Substitutions in a nanobody against a Photobacterium SPOR domain-containing protein

The target, from a Photobacterium SPOR domain-containing protein: MVESREPQKASYEFAAAPETGFTVQVLGLSQNNGFAPYVAKLPGQQPVWINQKTYREKPWYTLLYGHFKTVEEAQAAIQQLPGDIQSFGPFVRSLAKIHQSPEPKLTKVN

The starting nanobody (VHH): QVQLVESGGGLVQAGGSLRLSCAASGRTSDDYVVAWFRQAPGKEREFVAAVNSEGFTNYADSVKGRFTISRDNAKNTVFLQMNSLKPEDTAVYYCAARHDDPNSIEWEYYPYWGQGTQVTVSS

Predicted structure:
Amino acid sequence: MVESREPQKASYEFAAAPETGFTVQVLGLSQNNGFAPYVAKLPGQQPVWINQKTYREKPWYTLLYGHFKTVEEAQAAIQQLPGDIQSFGPFVRSLAKIHQSPEPKLTKVN
Amino acid sequence: QVQLVESGGGLVQAGGSLRLSCAASGRTSDDYVVAWFRQAPGKEREFVAAVNSEGFTNYADSVKGRFTISRDNAKNTVFLQMNSLKPEDTAVYYCAARHDDPNSIEWEYYPYWGQGTQVTVSS
């Protein structure tokens, strides 16, 4: 009996993170240890990343929800988020711009 | 460093329109979020609308469909087009800016503010 065909898909997708399309930037935190309760509230059909960047010479972390082909799809996805998530003021962001940052460090969460 | 100057406020009848401008000093080549806030007498400052460095927007529920925020990066200017104005829109309107990390948990984290422009909507 051979049952070894299940790959660890999520860990491999970080290296192939999309460079085109749009995502939703949900919120930012100064530390990478507070996102779990917000991730739990996101709809489960979309990829979720944390992007580490530098803000005022310190690390800053932003939660990214989804991969959408168009701005319209990304905007519509914001409308489907829970109300308390919407109250953080989510924005659409282009993935091309995120990848053009000098040192993007995206980690897939789901 | 960024300095912000609002203009375009005034007195208008209910149902009317105004367009506010927020001019930034120097170039805003950095990725800034620019937002409008407003404060009526005796009330806390409240969020109205914001636009990020890529031109994507966010609006308070009370202004959706009536107000439009836009930016002209060549002129370092952000606009707030206010249509279908109501007496409850009467307030001092402030332009504010922060670097490109929207964080509604820390929504008061805007280090740069203008001096405000008065909008008065008469019934």

The site centres on the target strand from Phe91 to Ser94, with Phe88, Gly89 and Pro90 just before it and Lys97 just after. Other target strands contribute Gln25, Lys53, Tyr55 and Trp60. Numbering is sequential along each chain, with no antibody scheme, and substituted residues always belong to the binder. Every structure and binding effect here is computed, not measured. Each trial starts from the best design so far, called the reference.

1. The first trial is p.Glu54Gln + p.Asn58Ile + p.Pro102Ser. In CDR2, Glu54 forms a salt bridge with target Arg93 and Asn58 hydrogen-bonds to the backbone of target Gly89 and Pro90. In CDR3, Pro102 grazes target Gly28. The variant is predicted to be a weaker binder and is dropped. It has no reliable pose, so lost CDR2 polar contacts are only a plausible cause.

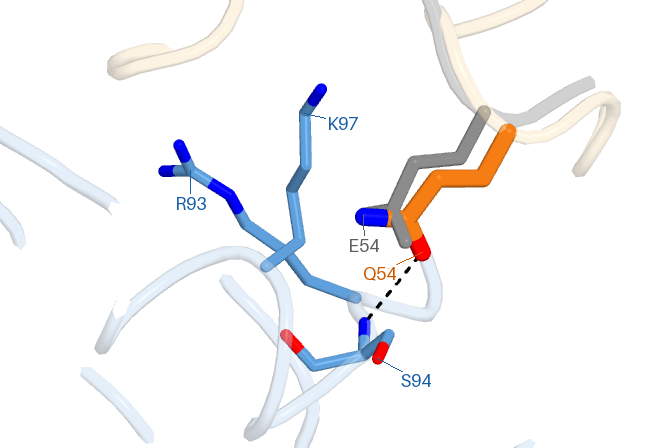
The p.Glu54Gln substitution near target Arg93, Ser94 and Lys97, with the old side chain gray, the new one orange and target residues blue. Only one of the repeated predictions is pictured each time, with dashes for its possible hydrogen bonds; the description keeps to bonds found in a majority of the models.

2. Next, p.Asn52Ser shortens a CDR2 residue that rests on target Phe91 and hydrogen-bonds to the backbone of target Val92. In the prediction it badly underperforms the reference. No dependable pose emerges, but serine is probably too short to preserve both interactions.

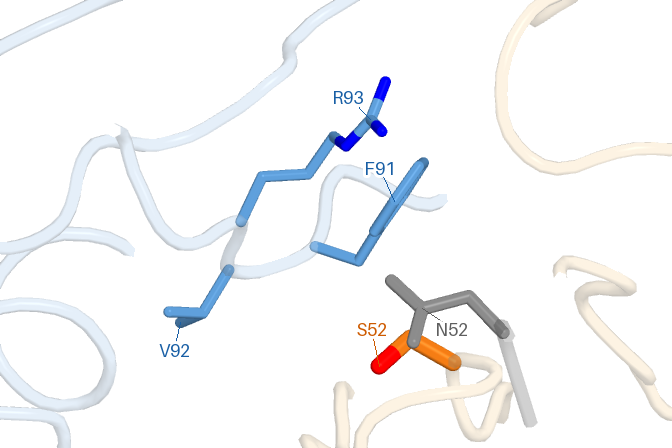
The p.Asn52Ser substitution beside target Phe91, Val92 and Arg93.

3. In CDR3, p.Arg98Gly removes a side chain that only brushes target Tyr55. Modelled binding is severely impaired, and the placement is uncertain. So slight a contact does not explain the loss; glycine may loosen the base of the loop.

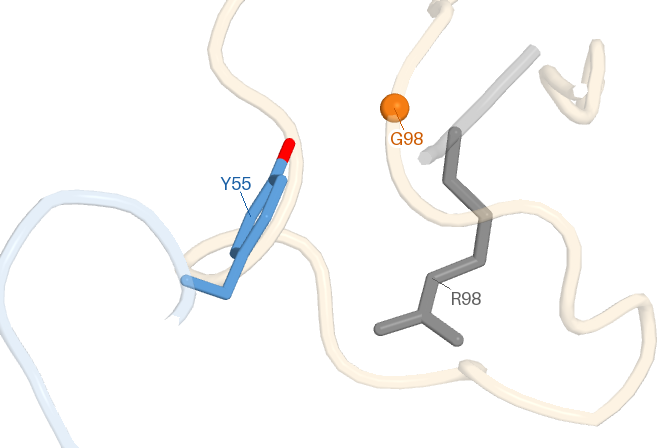
The p.Arg98Gly substitution with target Tyr55.

4. With p.Asp101Leu, CDR3 trades an acid that packs and ion-pairs with target Lys53 for a hydrophobic residue. Predicted binding improves, and this becomes the reference. Leu101 lies against target Lys53, Tyr55 and Trp60, while the backbone of binder Thr57 gains a hydrogen bond to target Gln75. The aromatic rings and the lysine's aliphatic stem probably reward burial more than charge pairing.

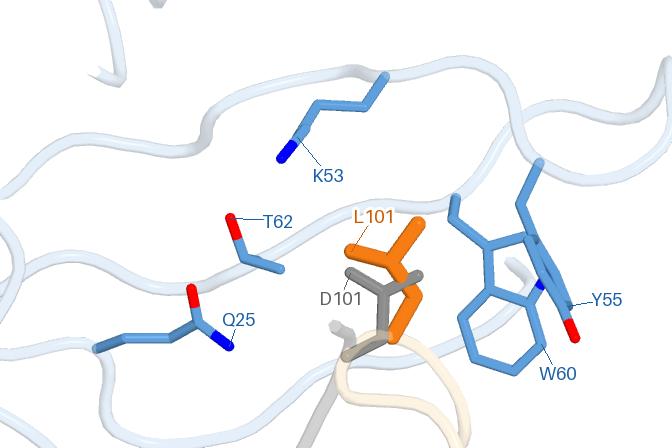
The p.Asp101Leu substitution among target Lys53, Tyr55, Trp60 and Thr62.

5. Now take p.Phe56Glu + p.Asn58Val + p.Asp100Gly. Phe56 in CDR2 nestles among target Phe22, Val71, Val92 and Arg93, Asn58 bonds to the target's Pro90 backbone, and Asp100 in CDR3 pairs with target Arg93. Computed binding is greatly impaired, with no trustworthy pose. A charge in a largely hydrophobic patch is a likely contributor, though it is not tested alone.

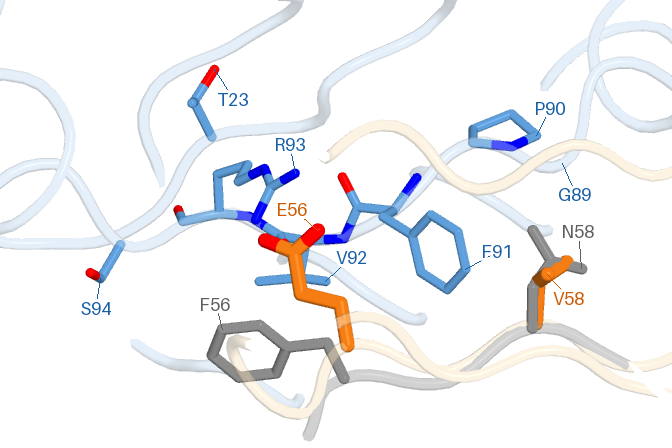
The p.Phe56Glu + p.Asn58Val substitutions laid onto the earlier pose, along target Gly89 to Ser94.

6. The set p.Glu54Asp + p.Leu101Asp + p.Asn103Gly alters the salt bridge to target Arg93, the leucine on target Lys53, Tyr55 and Trp60, and a CDR3 asparagine skimming target Gly28 and Trp60. The variant is expected to fall far short of the reference. Its contacts are unresolved, but undoing trial 4 probably accounts for some of the loss.

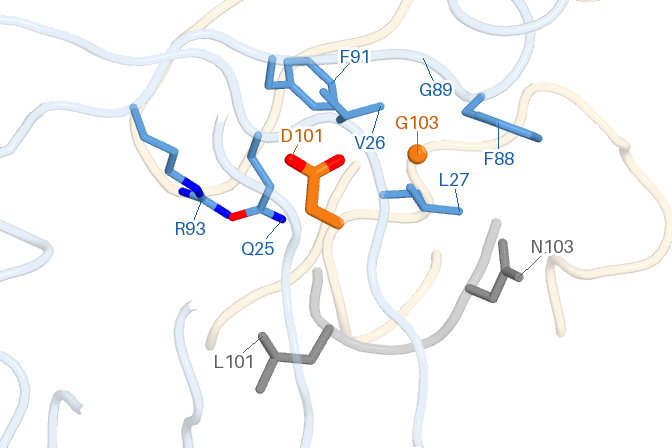
The p.Leu101Asp + p.Asn103Gly substitutions laid onto the earlier pose, near target Gln25, Phe88 and Arg93.

7. In p.Ser53Gly + p.Phe56Gly + p.Arg98Tyr, Phe56 is the residue covering the target's Phe22 and Val71 patch, while Ser53 and Arg98 just reach target Lys97 and Phe91, respectively. This is predicted to be a much weaker binder, with no settled placement. Losing the ring and making CDR2 more flexible could both contribute.

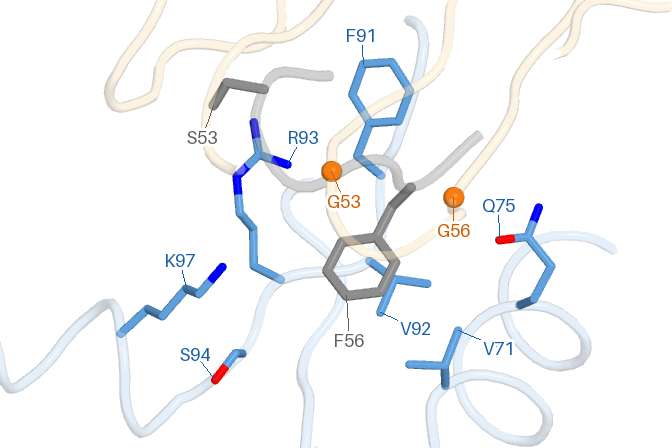
The p.Ser53Gly + p.Phe56Gly substitutions near target Val71, Val92, Arg93 and Lys97.

8. The single substitution p.Asn58Trp enlarges a residue that sits against target Gly89 and Phe91 and bonds to the Pro90 backbone between them. It trails the reference by a wide predicted margin. The pose is unclear, but an indole probably cannot fit this close to the target backbone or replace the amide's hydrogen bond.

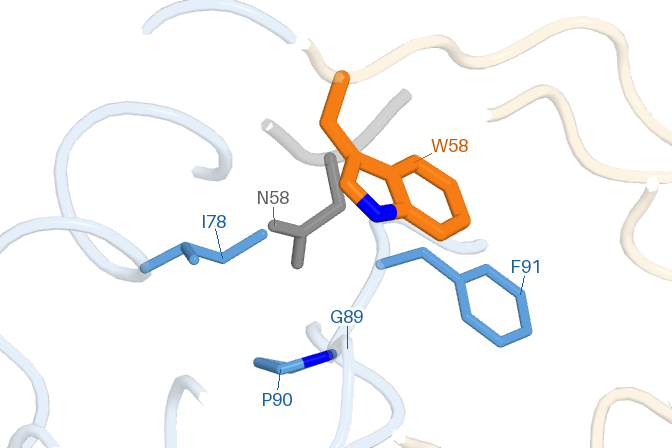
The p.Asn58Trp substitution beside target Ile78, Gly89, Pro90 and Phe91.

9. In CDR3, p.Ile105Arg replaces a side chain resting on target Phe88. Modelled binding improves, making this the new reference. Arg105 lies along target Ser87 and Gly89, while binder Ala50 and Pro102 lose their packing on target Phe91 and Tyr55, respectively. No salt bridge appears; a long polar side chain may simply suit this edge of the site.

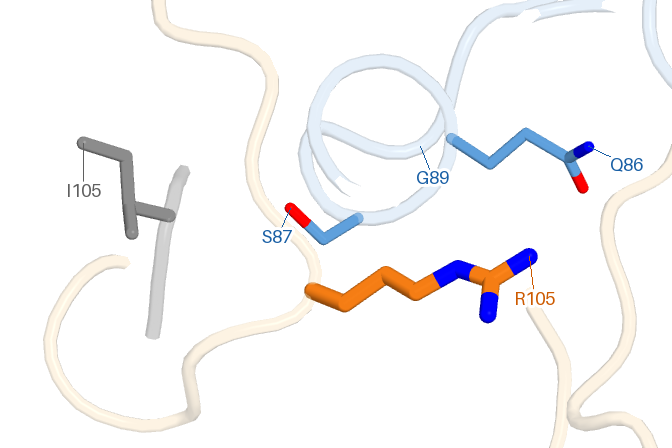
The p.Ile105Arg substitution near target Gln86, Ser87 and Gly89, with the old binder laid onto the new pose.

10. Here p.Arg98Tyr is tried alone, where arginine grazes target Phe91. Predicted binding is about unchanged, so the reference stays. Tyr98 brushes target Tyr55, and contacts elsewhere reshuffle: binder Ser104 gains a bond to the target's Gly89 backbone, for example, while binder Asn103 loses one to target Gln25. Together with trial 3, this suggests that position 98 needs bulk more than charge.

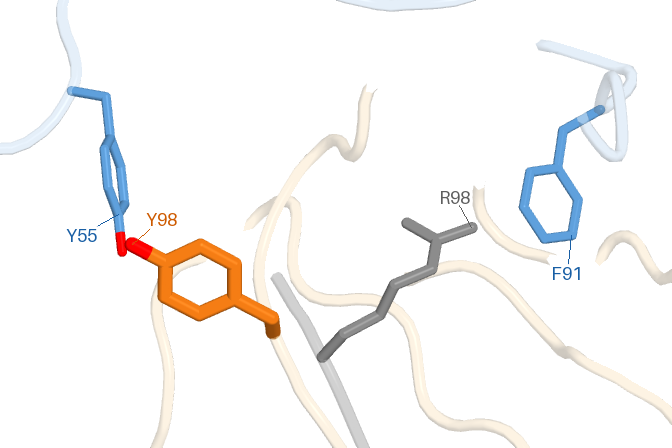
The p.Arg98Tyr substitution with target Tyr55 and Phe91.

11. Next comes p.Val51Leu + p.Asn103His + p.Ser104Thr. Val51 hardly meets target Phe91, Asn103 hydrogen-bonds to target Gln25, Val26 and Gly89, and Ser104 pairs backbone to backbone with target Phe88. Computed binding is impaired. His103 packs in the same area and bonds to the backbone of target Phe88 and Gly89, but Thr104 loses the backbone pairing and Leu51 stays marginal. The missing bonds to target Gln25 and Val26 may be the cost.

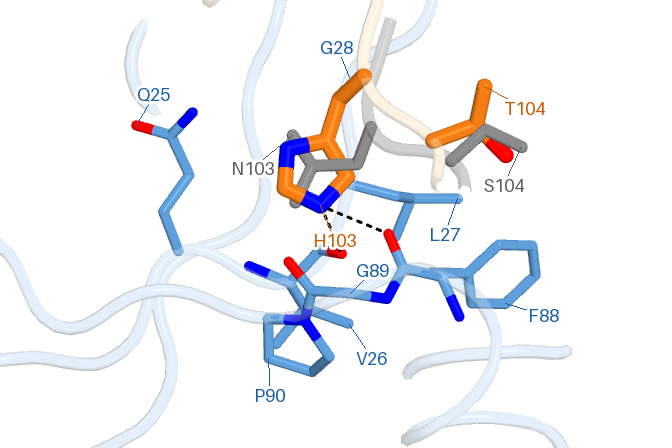
The p.Asn103His + p.Ser104Thr substitutions near target Gln25, Val26, Phe88 and Gly89.

12. The set p.Phe56Asn + p.Asn58Tyr + p.Arg105Glu changes the ring on the target's Phe22 and Val71 patch, the amide bonded to target Pro90, and the arginine along target Ser87 and Gly89. Binding is expected to fall well below the reference. Without a credible pose, lost packing at 56 and crowding at 58 remain guesses.

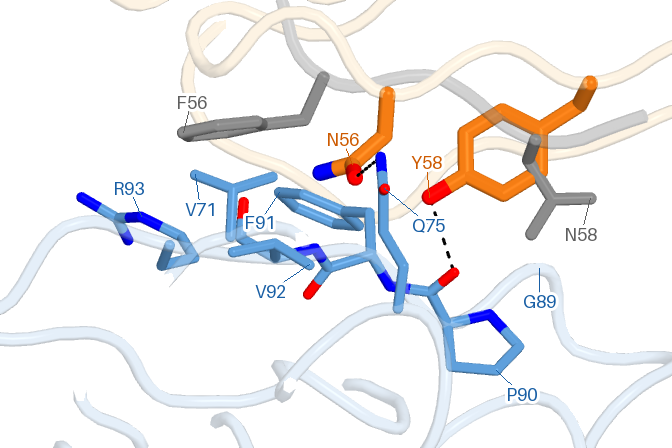
The p.Phe56Asn + p.Asn58Tyr substitutions near target Val71, Pro90, Phe91 and Val92.

13. Within CDR3, p.Arg98Tyr + p.Pro102Val + p.Ser104Thr changes residues that respectively graze target Phe91, lean on target Trp60 and bond to the target's Phe88 backbone. The variant is predicted to be a stronger binder and becomes the reference. Val102 still meets target Trp60, while Tyr98 and Thr104 make only glancing contacts. Binder Lys64 and Asp100 lose hydrogen bonds to target Gln79 and Gln25, respectively. The contacts do not explain the gain; replacing proline might let the loop settle better.

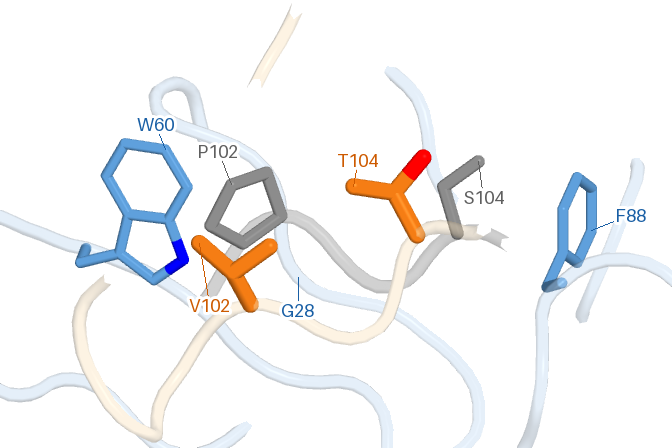
The p.Pro102Val + p.Ser104Thr substitutions with target Gly28, Trp60 and Phe88.

14. The reversion p.Leu101Asp removes a leucine now seated on target Lys53, Trp60 and Thr62. It underperforms the reference in the prediction, even though Asp101 forms salt bridges with target Lys53 and Arg93 and its backbone bonds to target Trp60. As in trial 4, the ion pairs apparently do not repay the lost hydrophobic packing and the cost of stripping water from a carboxylate.

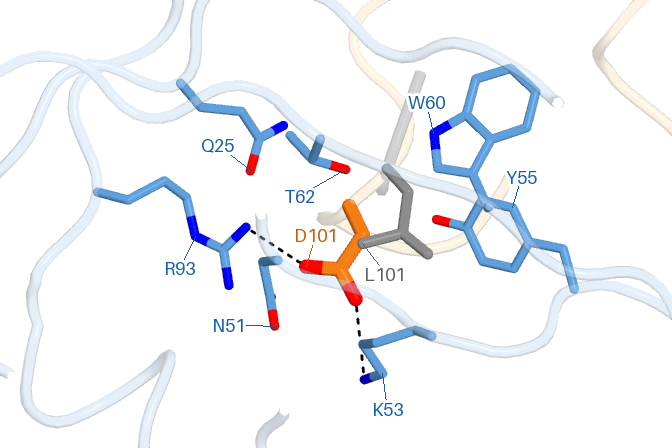
The p.Leu101Asp substitution among target Lys53, Trp60, Thr62 and Arg93.

15. Consider p.Asn52Lys + p.Val102Pro + p.Asn103Gly. Both asparagines touch target Phe91, with Asn52 bonding to target Val92 and Asn103 to target Gln25 and Val26, while Val102 rests on target Trp60. Modelled binding drops sharply, and the complex is poorly defined. Removing both amides probably strips backbone anchors from CDR2 and CDR3 at once.

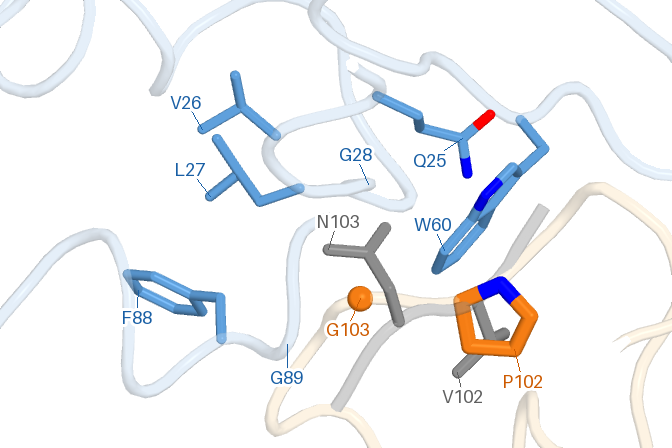
The p.Val102Pro + p.Asn103Gly substitutions near target Gln25, Val26 and Trp60.

16. In p.Glu54Asn + p.Asp100Tyr + p.Tyr112Asp, the outgoing Glu54 engages target Arg93, Ser94 and Lys97, the Asp100 backbone bonds to target Gln25, and Tyr112 in CDR3 bonds to target Arg56. Predicted binding is greatly weakened. Tyr100 keeps the backbone bond and adds packing on target Phe91 and Arg93, but Asn54 and Asp112 hold no lasting contact. The pose shifts, and binder Val33, Asn52 and Phe56 lose contacts too, suggesting a wider loss of grip around CDR2.

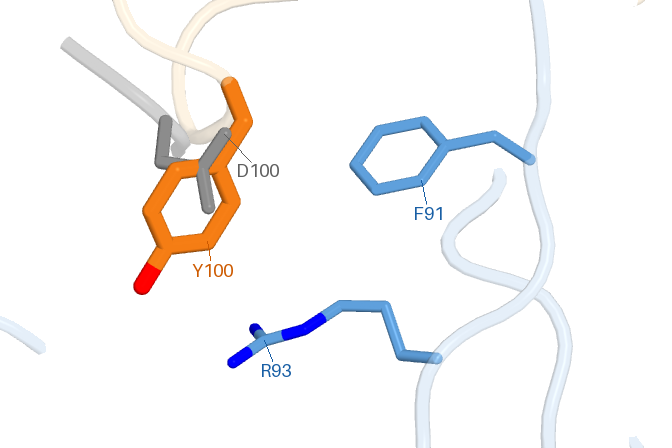
The p.Asp100Tyr substitution with target Phe91 and Arg93.

17. With p.Thr104Ile, a residue that only skims target Phe88 becomes hydrophobic. The variant is expected to roughly equal the reference and is not kept. Ile104 pairs backbone to backbone with target Phe88 and lies on target Gly89 and Phe91, and binder Arg105 now reaches target Phe88. These added contacts do not explain the flat outcome.

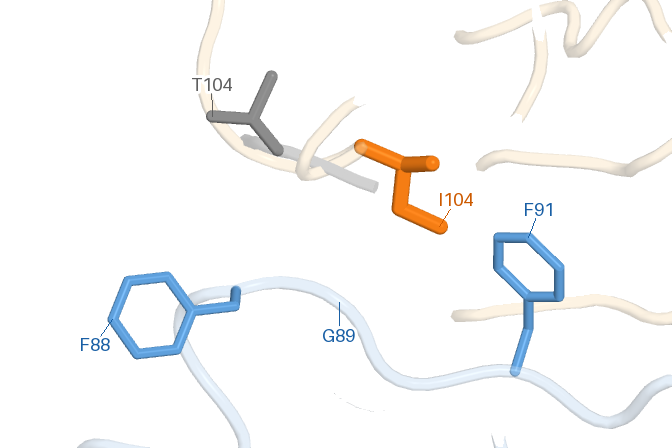
The p.Thr104Ile substitution beside target Phe88, Gly89 and Phe91.

18. On its own, p.Glu54Asn replaces the glutamate that ion-pairs with target Arg93, hydrogen-bonds to the side chain and backbone of target Ser94, and touches target Lys97. The variant is predicted to be a far weaker binder, with no reliable pose. Asparagine probably lacks both the charge and the reach for this network.

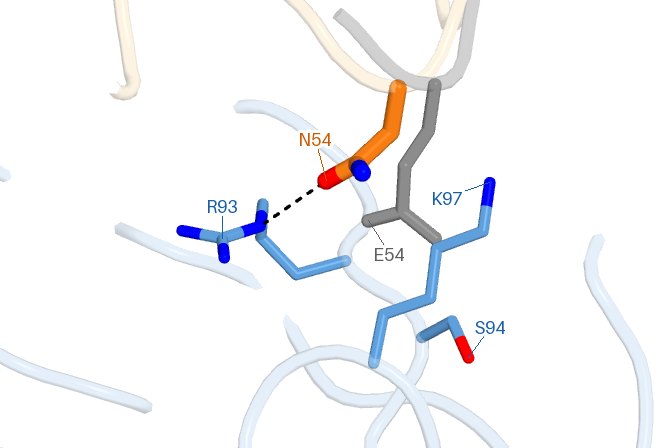
The p.Glu54Asn substitution near target Arg93, Ser94 and Lys97.

19. The set p.Tyr98Arg + p.Leu101Asp + p.Asn103Thr changes the tyrosine brushing target Tyr55, the leucine on target Lys53, Trp60 and Thr62, and the asparagine bonded to target Gln25 and Val26. Its predicted binding lags far behind the reference. Arg98 stays peripheral, Asp101 pairs with target Lys53 and Arg93, and Thr103 keeps the bond to target Gln25 but not to the Val26 backbone. That loss may compound the penalty seen in trial 14.

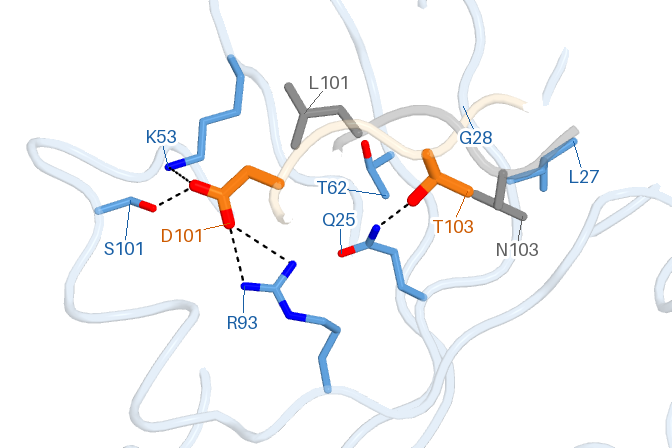
The p.Leu101Asp + p.Asn103Thr substitutions near target Gln25, Leu27, Lys53 and Arg93.

The best design is the one from trial 13. It carries p.Arg98Tyr + p.Asp101Leu + p.Pro102Val + p.Ser104Thr + p.Ile105Arg, has a confidently modelled interface, and is predicted to bind far better than the start.

Its sequence: QVQLVESGGGLVQAGGSLRLSCAASGRTSDDYVVAWFRQAPGKEREFVAAVNSEGFTNYADSVKGRFTISRDNAKNTVFLQMNSLKPEDTAVYYCAAYHDLVNTREWEYYPYWGQGTQVTVSS

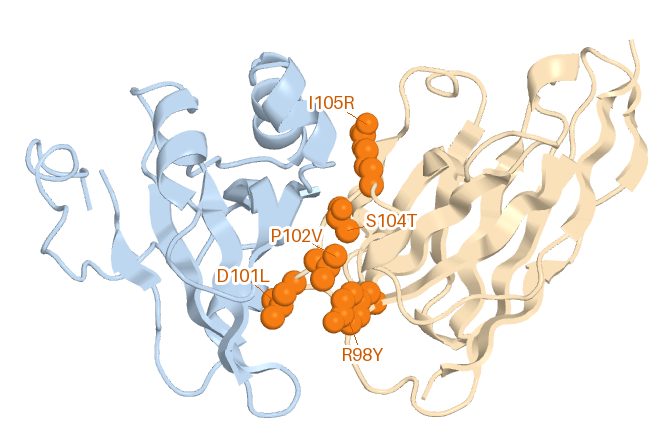
The whole final complex, with the target pale blue, the binder pale orange and side chains that differ from the start as orange spheres.

For this target, the predictions favor keeping the CDR2 contacts as they are. That means a long acid at 54 for target Arg93 and Ser94, and asparagines at 52 and 58 to bond to the target backbone around Phe91. Phenylalanine at 56 appears to suit the target's Phe22 and Val71 patch, although it is only ever changed alongside other residues.

In CDR3, they favor leucine over aspartate at 101, against target Lys53 and Trp60, and arginine over isoleucine at 105. With less certainty, they favor asparagine at 103 for target Gln25 and Val26. Binder Tyr98, Val102 and Thr104 are supported only as a set. The predictions argue against glycine at 98, shorter side chains at 52 or 54, a bulky ring at 58, and putting an acid at 101 just because positive charges lie nearby.